Side-chain choices for a minibinder against RidA

This site on the enamine deaminase RidA mixes two kinds of chemistry. Its helices and loops expose isoleucine, leucine and alanine side chains among glutamates and arginines, so a binder faces the problem of covering nonpolar surface without stranding the neighboring charges away from water.

The target sequence is: MSDREIIVPPTMELIMDRAGYAPAVRVGNTLYCSGQVGRTRDMEVILNPEAQFIACWENLRTVLAEAGCTFDDIVDMTTYHVSMSEHMPVFRDVKNRLFPRGQCAWTCIGVAELAHPGLLLEIKCIAVIRQP

The starting binder, 93 residues long, is: SLIPEDAEVEVTGAEEVPPDLAEKIVELVVERIVEQVDRGRFPVSFDTEDGYYVAAIQTEDPQVFDVRVYDKKRPKEKAKVFTLRVTHAALAN

Folding the sequences together gives this model.
Amino acid sequence: MSDREIIVPPTMELIMDRAGYAPAVRVGNTLYCSGQVGRTRDMEVILNPEAQFIACWENLRTVLAEAGCTFDDIVDMTTYHVSMSEHMPVFRDVKNRLFPRGQCAWTCIGVAELAHPGLLLEIKCIAVIRQP
Amino acid sequence: SLIPEDAEVEVTGAEEVPPDLAEKIVELVVERIVEQVDRGRFPVSFDTEDGYYVAAIQTEDPQVFDVRVYDKKRPKEKAKVFTLRVTHAALAN
């Protein structure tokens, strides 16, 4: 018997098959989410920074919702940024509108590049599943 | 009307968007919001066939959305924005 569960939203089954990763893995009450980026369902990178960041958060919400979680269930988050100084103001504006103000361990780090040209943001997180 | 029968809409601030494009975008956004209302999946975003990317972000009022329209041919251009109110029973919670 496996002590892990693969969490895959219906809209990400094709992405999982092509990209070779699970959107999230649940172990007990802990949800390990793969990094999400601002891509469309067809895996196209969204080039406008604001639109890309919004899509990145939307993709993360979709994975969390499949496990019955919201952003409030995130306990640890790492954000990876390309050209961080240039894009941080837009990132902060989008985050302030979409992500709840609460206590979440957060690491924010600049990187040279992400997996595909044009990506500016990747969000990796760990959530804790809470029963109602 | 192309708006679902169980939803009513009000658009404000769409002066910068061509009227035919705004109407098409509103129909697509409302359709996707209604499809997702029972699952709570906001924001919503999608491509149009004529070269736009659209994102709808729920505001503090659950029936009110900030709709952002991006021209894919001009990826550095700021979004054109308007406000959309969608009256639907599931959004009133």

All structures here are predictions, and every verdict on binding is computed from them rather than measured. Each mutant is made from, and compared with, the incumbent, the best design up to that point.

The D66E mutant's predicted binding parallels that of the starting design. Binder Asp66, on the fourth strand, forms a salt bridge with target Arg97, and glutamate keeps it. The pairing appears to tolerate an extra methylene without profiting from it, and the starting design remains the incumbent.

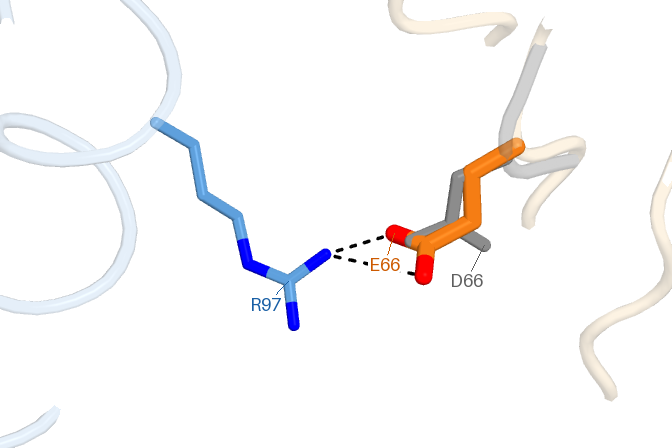
D66E beside target Arg97, with the old side chain in gray, the new one in orange and the target in blue. In every panel, a dashed line is a polar contact in that particular model; the text follows the consensus of the predictions, so the two can differ.

The binder is altered by Y70W, and its modelled grip tightens. Tyr70, also on the fourth strand, lies against target Asn48, Glu50 and Ala51 and hydrogen-bonds to Glu50. Tryptophan covers the same residues, bonds to Asn48 instead and reaches target Ile54. The larger ring probably buries more nonpolar surface, outweighing a hydrogen bond lost between binder Ser45 and target Glu58. Y70W is carried forward.

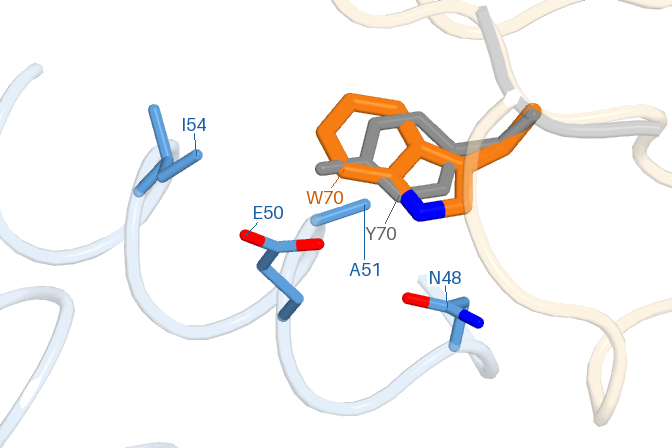
Y70W with target Asn48, Glu50, Ala51 and Ile54.

R39N+D47R+R68A is expected to lower affinity. Some of its chemistry looks helpful: binder Asn39 removes a positive charge near target Arg61, and binder Arg47 replaces a repulsion from target Glu44 with salt bridges to it and to target Asp42. However, binder Ala68 gives up the arginine's packing and salt bridge with target Glu50. That loss is the likeliest cause, though it is not isolated here.

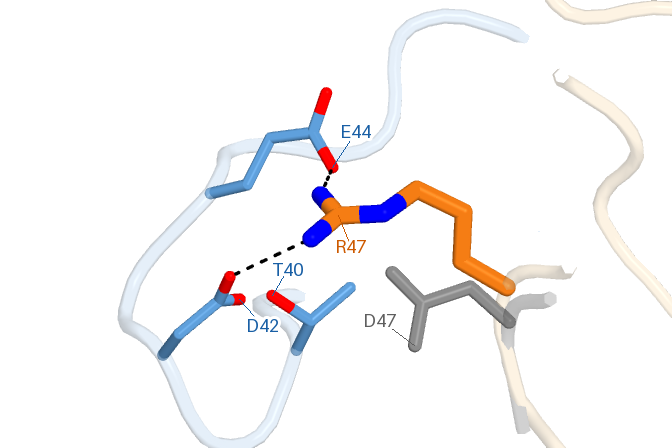
D47R with target Thr40, Asp42 and Glu44.

In predicted binding, the V44N+W70N mutant falls far short of the incumbent. Binder Val44 only grazes target Glu58, whereas Trp70 covers the patch around target Ala51 and Ile54. The mutant cannot be placed reliably on the target, so its contacts are unknown, but a small amide seems a poor substitute for the indole.

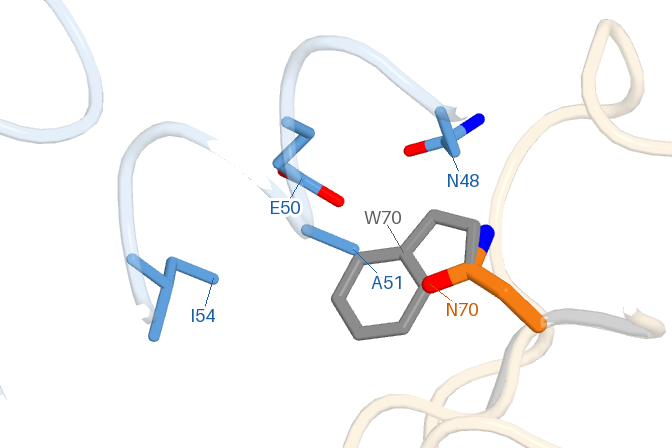
W70N with target Asn48, Glu50, Ala51 and Ile54.

With S45G, the binder's computed grip stays about as it was. In the incumbent, Ser45 on the second strand only brushes target Ile54, Ala55 and Glu58, and glycine makes no lasting contact. The side chain seems to contribute little in this background, and the incumbent stands.

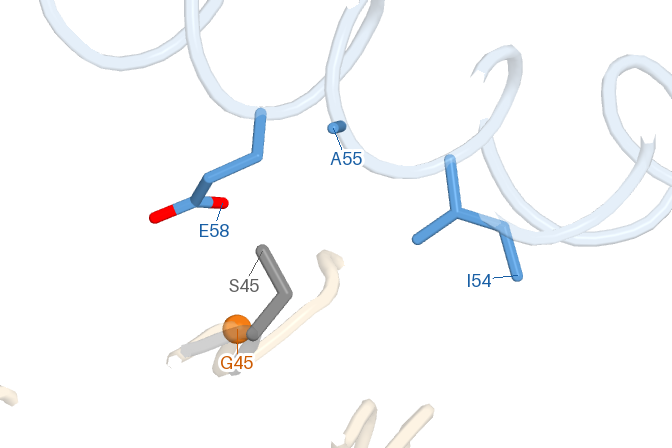
S45G with target Ile54, Ala55 and Glu58.

S45R is expected to lower affinity sharply, and it yields no trustworthy bound arrangement. Since the same binder position tolerates glycine, loss of the hydroxyl is an unlikely explanation. More plausibly, the strand runs too close to the target helix to fit an arginine, even with target Glu58 nearby as a possible partner.

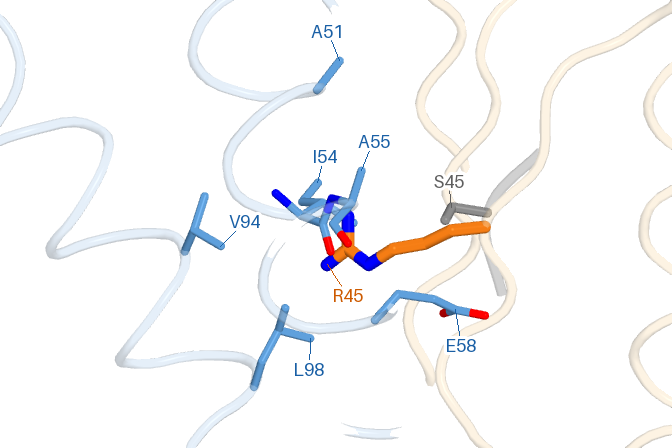
S45R laid onto the earlier design's pose, with target Ala51, Ile54, Ala55, Glu58, Val94 and Leu98.

The R68I+P75G mutant is predicted to underperform the incumbent by a wide margin, and its position on the target is uncertain. Isoleucine cannot reproduce the salt bridge from binder Arg68 to target Glu50. Binder Pro75 rests on target Leu47 and makes a backbone hydrogen bond with target Asn48, so glycine may both remove packing and slacken that loop. Either mutation could be responsible.

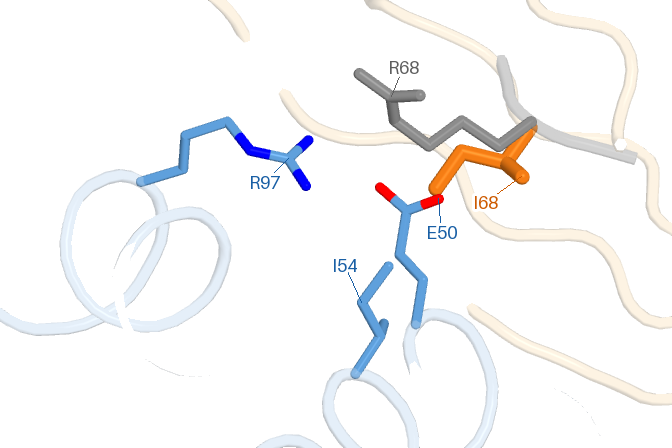
R68I laid onto the earlier design's pose, with target Glu50, Ile54 and Arg97.

The binder is altered by F42E+V44S+T83S, which tightens its predicted grip. Its loop residue Phe42 lies against target Arg61, Thr70 and Phe71, while Glu42 keeps only Arg61 and adds a salt bridge to it. Binder position 44 still just skims target Glu58, and position 83 has no stable contact before or after. Binder Ser45 regains its hydrogen bond to Glu58, while binder Pro43 loses its packing against target Ile54 and Leu98. The new charge pair is a plausible source of the gain, although no mutation is tested alone. All three are carried forward.

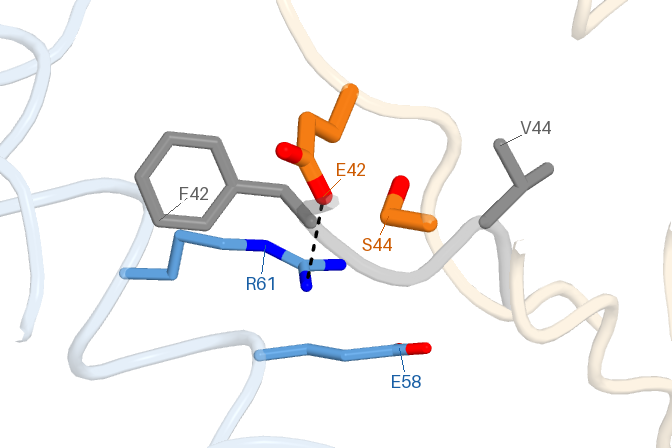
F42E and V44S with target Glu58 and Arg61, the old binder laid onto the new pose.

Y53V+R68D is expected to cut affinity severely. Binder Tyr53, on the third strand, covers target Ile46 and Ala51, which valine may be too short to reach. Aspartate at binder position 68 would face target Glu50 with a like charge. Both readings rest on the incumbent's contacts, because the mutant has no dependable bound model.

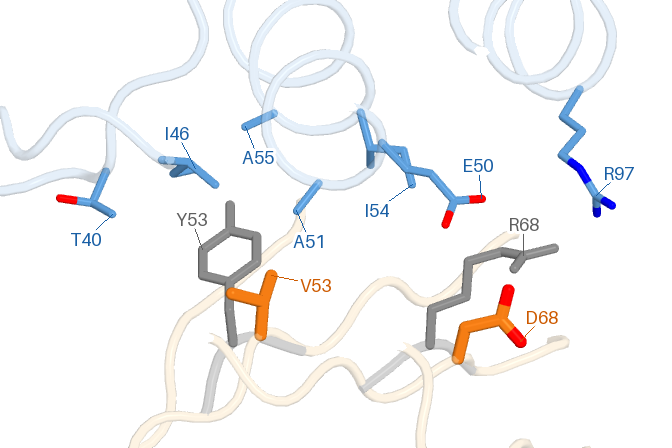
Y53V+R68D laid onto the earlier design's pose, with target residues including Ile46, Glu50, Ala51 and Arg97.

The R68W mutant's modelled binding is far below the incumbent's. Tryptophan lies against target Glu50 and Arg97 and removes the like-charge approach to Arg97, but it forfeits the salt bridge to Glu50. Farther away, binder Glu42 and Pro43 lose their hold on target Arg61. New contacts from binder Ser44 to target Glu58 and from binder Tyr53 to target Ala55 do not compensate. This mutation isolates position 68 and suggests that bulk cannot replace the charge pair.

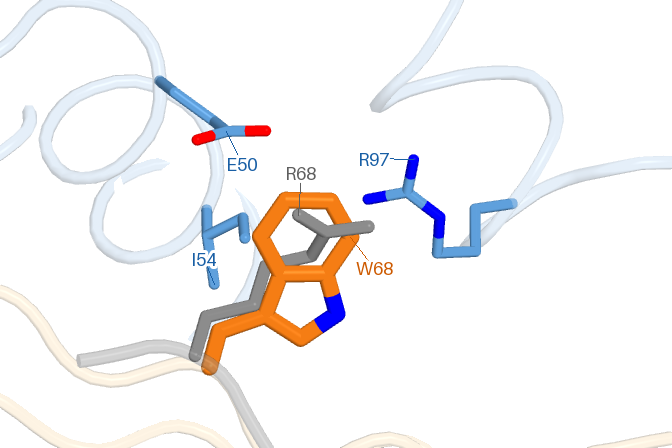
R68W with target Glu50, Ile54 and Arg97.

Under D66W+K72H+E77R, the binder's computed grip loosens greatly, and no convincing complex emerges. In the incumbent, Asp66 pairs with target Arg97, Lys72 lightly meets target Glu44, and Glu77 makes a backbone hydrogen bond with target Asn48. Trading the acid at 66 for a bulky ring is a reasonable suspect, but the loop mutations may share the blame.

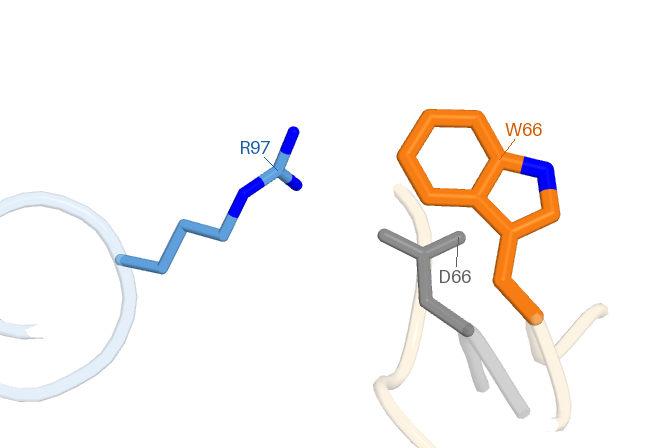
D66W with target Arg97.

S45H+P75N is expected to reduce affinity greatly. Binder Asn75 preserves the proline's contacts with target Leu47 and Asn48. Binder His45 gives up the serine's hydrogen bonds to target Glu58, instead pressing against target Ala55, Glu58 and Asn59 and bonding to Asn59. The salt bridge and backbone bond to target Arg61 disappear, as does the packing of binder Ala55 against target Ile54. As with arginine, a large residue at 45 seems to push this edge of the binder out of place.

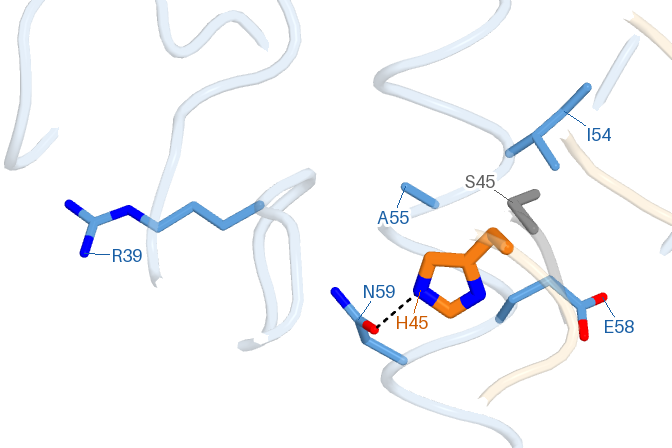
S45H with target Arg39, Ile54, Ala55, Glu58 and Asn59.

The R32K+D66L+R68E mutant trails far behind the incumbent in predicted binding and finds no reliable placement. Binder Arg32, in the first helix, has no persistent target contact to lose. The other mutations remove the partner of target Arg97 and set an acid opposite target Glu50, probably undoing the charge match along the binder's fourth strand.

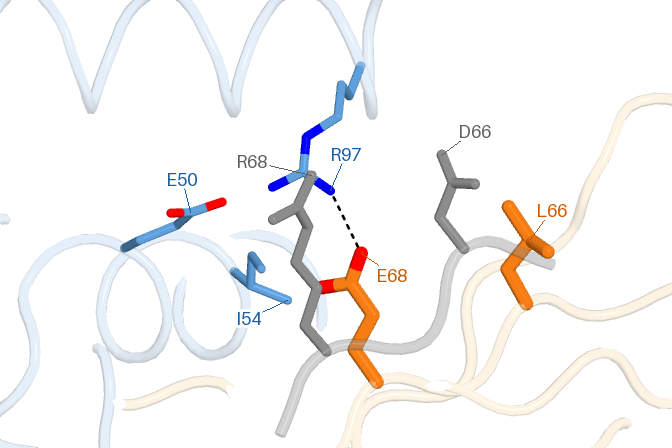
R68E and D66L with target Glu50, Ile54 and Arg97.

The binder is altered by Y53R+R68E, and its modelled hold is much weaker, with the bound geometry unresolved. The charge at binder position 68 is again reversed, while a charged side chain replaces the ring over target Ile46 and Ala51. Since changing Arg68 alone can be so costly, this says little about position 53.

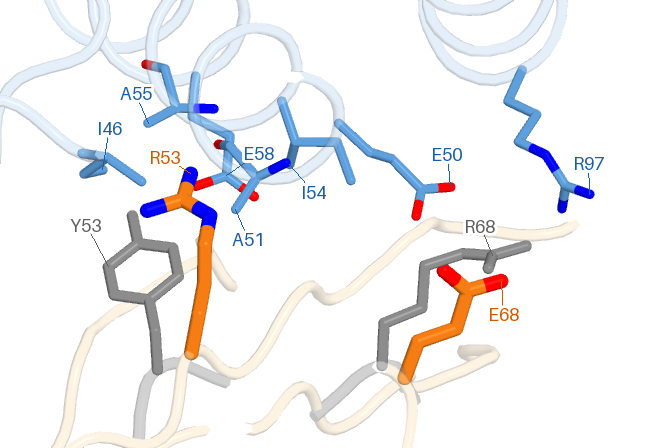
Y53R+R68E laid onto the earlier design's pose, with target residues including Ile46, Glu50, Ala51 and Arg97.

Y53N+K72L is expected to lower affinity steeply. Here binder Arg68 is intact, yet the complex still cannot be modelled with confidence. Binder Lys72 has only marginal contact with target Glu44, so losing the Tyr53 ring from target Ile46 and Ala51 is the more likely cause, although the lysine's charge may also matter.

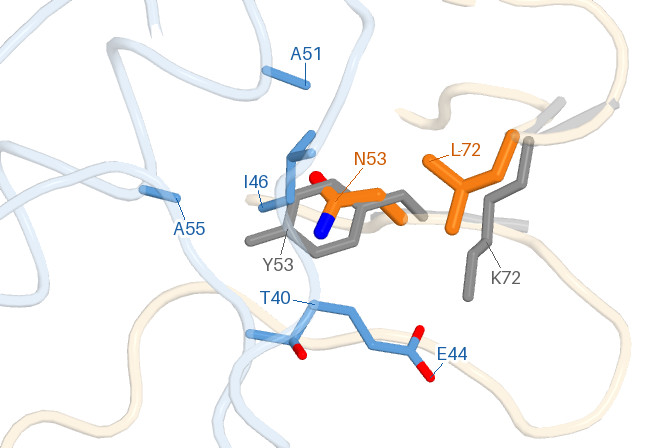
Y53N+K72L with target Thr40, Glu44, Ile46, Ala51 and Ala55.

The R41M+E42N+D47M mutant's computed binding underperforms the incumbent's. Binder position 41 exchanges a glancing contact with target Pro10 for one with Thr62, and binder Met47 removes an acid near target Glu44. Binder Asn42 loses the salt bridge to target Arg61, and the hydrogen bonds from binder Pro43 and Ser45 to target Arg61 and Glu58 go too. This fits a useful role for Glu42 without proving it.

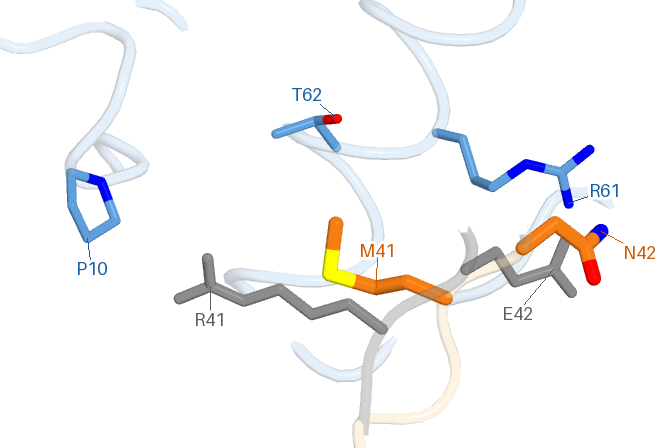
E42N and R41M with target Pro10, Arg61 and Thr62.

With P43E+W70N+P75N, the predicted grip is far looser and no credible binding mode appears. The incumbent's Pro43 makes a backbone hydrogen bond with target Arg61, and its Trp70 and Pro75 both engage target Asn48. Losing the indole probably hurts, and replacing the prolines may make their loops more flexible. W70N and P75N each occur in an earlier losing combination, so their effects remain entangled.

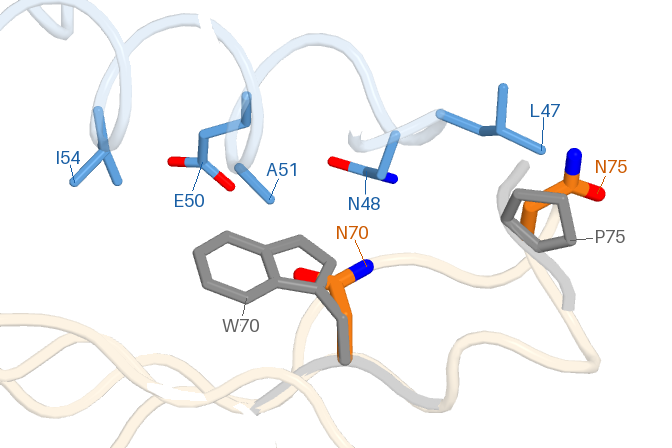
W70N and P75N laid onto the earlier design's pose, with target Leu47, Asn48, Glu50, Ala51 and Ile54.

I25A+I57L is expected to raise affinity. Binder Leu57, on the third strand, keeps the isoleucine's contacts with target Ile54 and Leu98 and adds packing and a backbone hydrogen bond with target Arg97. Binder Arg41 now meets target Ala65 and pairs with target Glu66, and binder Glu42 reaches target Thr70, while binder Pro43 and Ser45 lose their hydrogen bonds to the target. Leucine's different branching may let the sheet settle differently. Binder position 25 has no stable target contact in either form, but a smaller helix residue could contribute indirectly. Both mutations are kept.

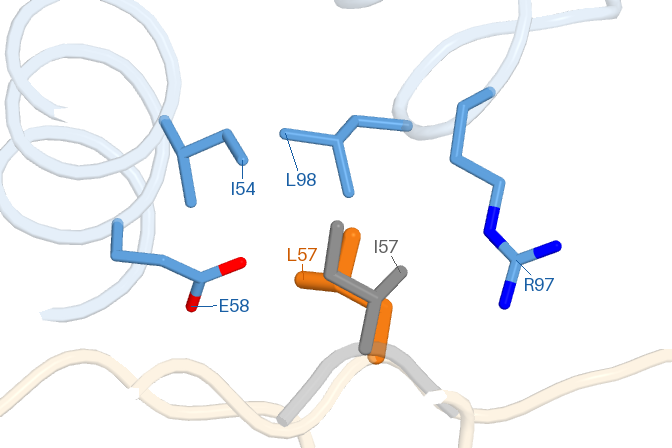
I57L with target Ile54, Glu58, Arg97 and Leu98.

The best design overall carries I25A+F42E+V44S+I57L+Y70W+T83S. It is predicted to bind far better than the start, and its interface is modelled with confidence.

Its sequence is: SLIPEDAEVEVTGAEEVPPDLAEKAVELVVERIVEQVDRGREPSSFDTEDGYYVAALQTEDPQVFDVRVWDKKRPKEKAKVFSLRVTHAALAN

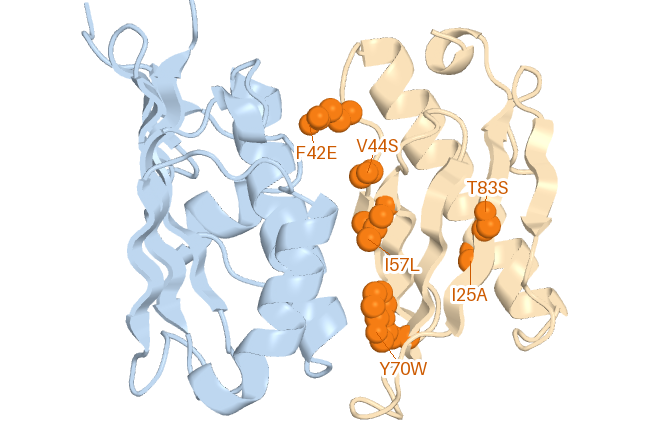
The whole final complex, with the target in pale blue, the binder in pale orange and the side chains that differ from the start as orange spheres.

The predictions favor a binder that covers the target's nonpolar patch with large side chains. Tryptophan at binder position 70, spanning target Asn48 to Ile54, is the only gain traced to a single mutation. The best design also places Tyr53 on target Ile46, Leu57 against target Ile54 and Leu98, and the untested Phe46 across target Ile46, Ala51, Ile54 and Ala55. Its Pro75 and Glu77 hold target Asn48 through backbone hydrogen bonds.

Around that patch, the predictions favor matched charges: most clearly arginine at binder position 68 for target Glu50, then either acid at 66 for target Arg97, and probably glutamate at 42 for target Arg61. Binder Arg41 and Lys72 add pairings with target Glu66 and Glu44, respectively. Binder position 45 is best kept small, as serine or glycine. The changes to avoid are bulk at 45, loss or reversal of the charge at 68 and, on the evidence of combined mutations only, replacing the rings at 53 and 70 with small side chains.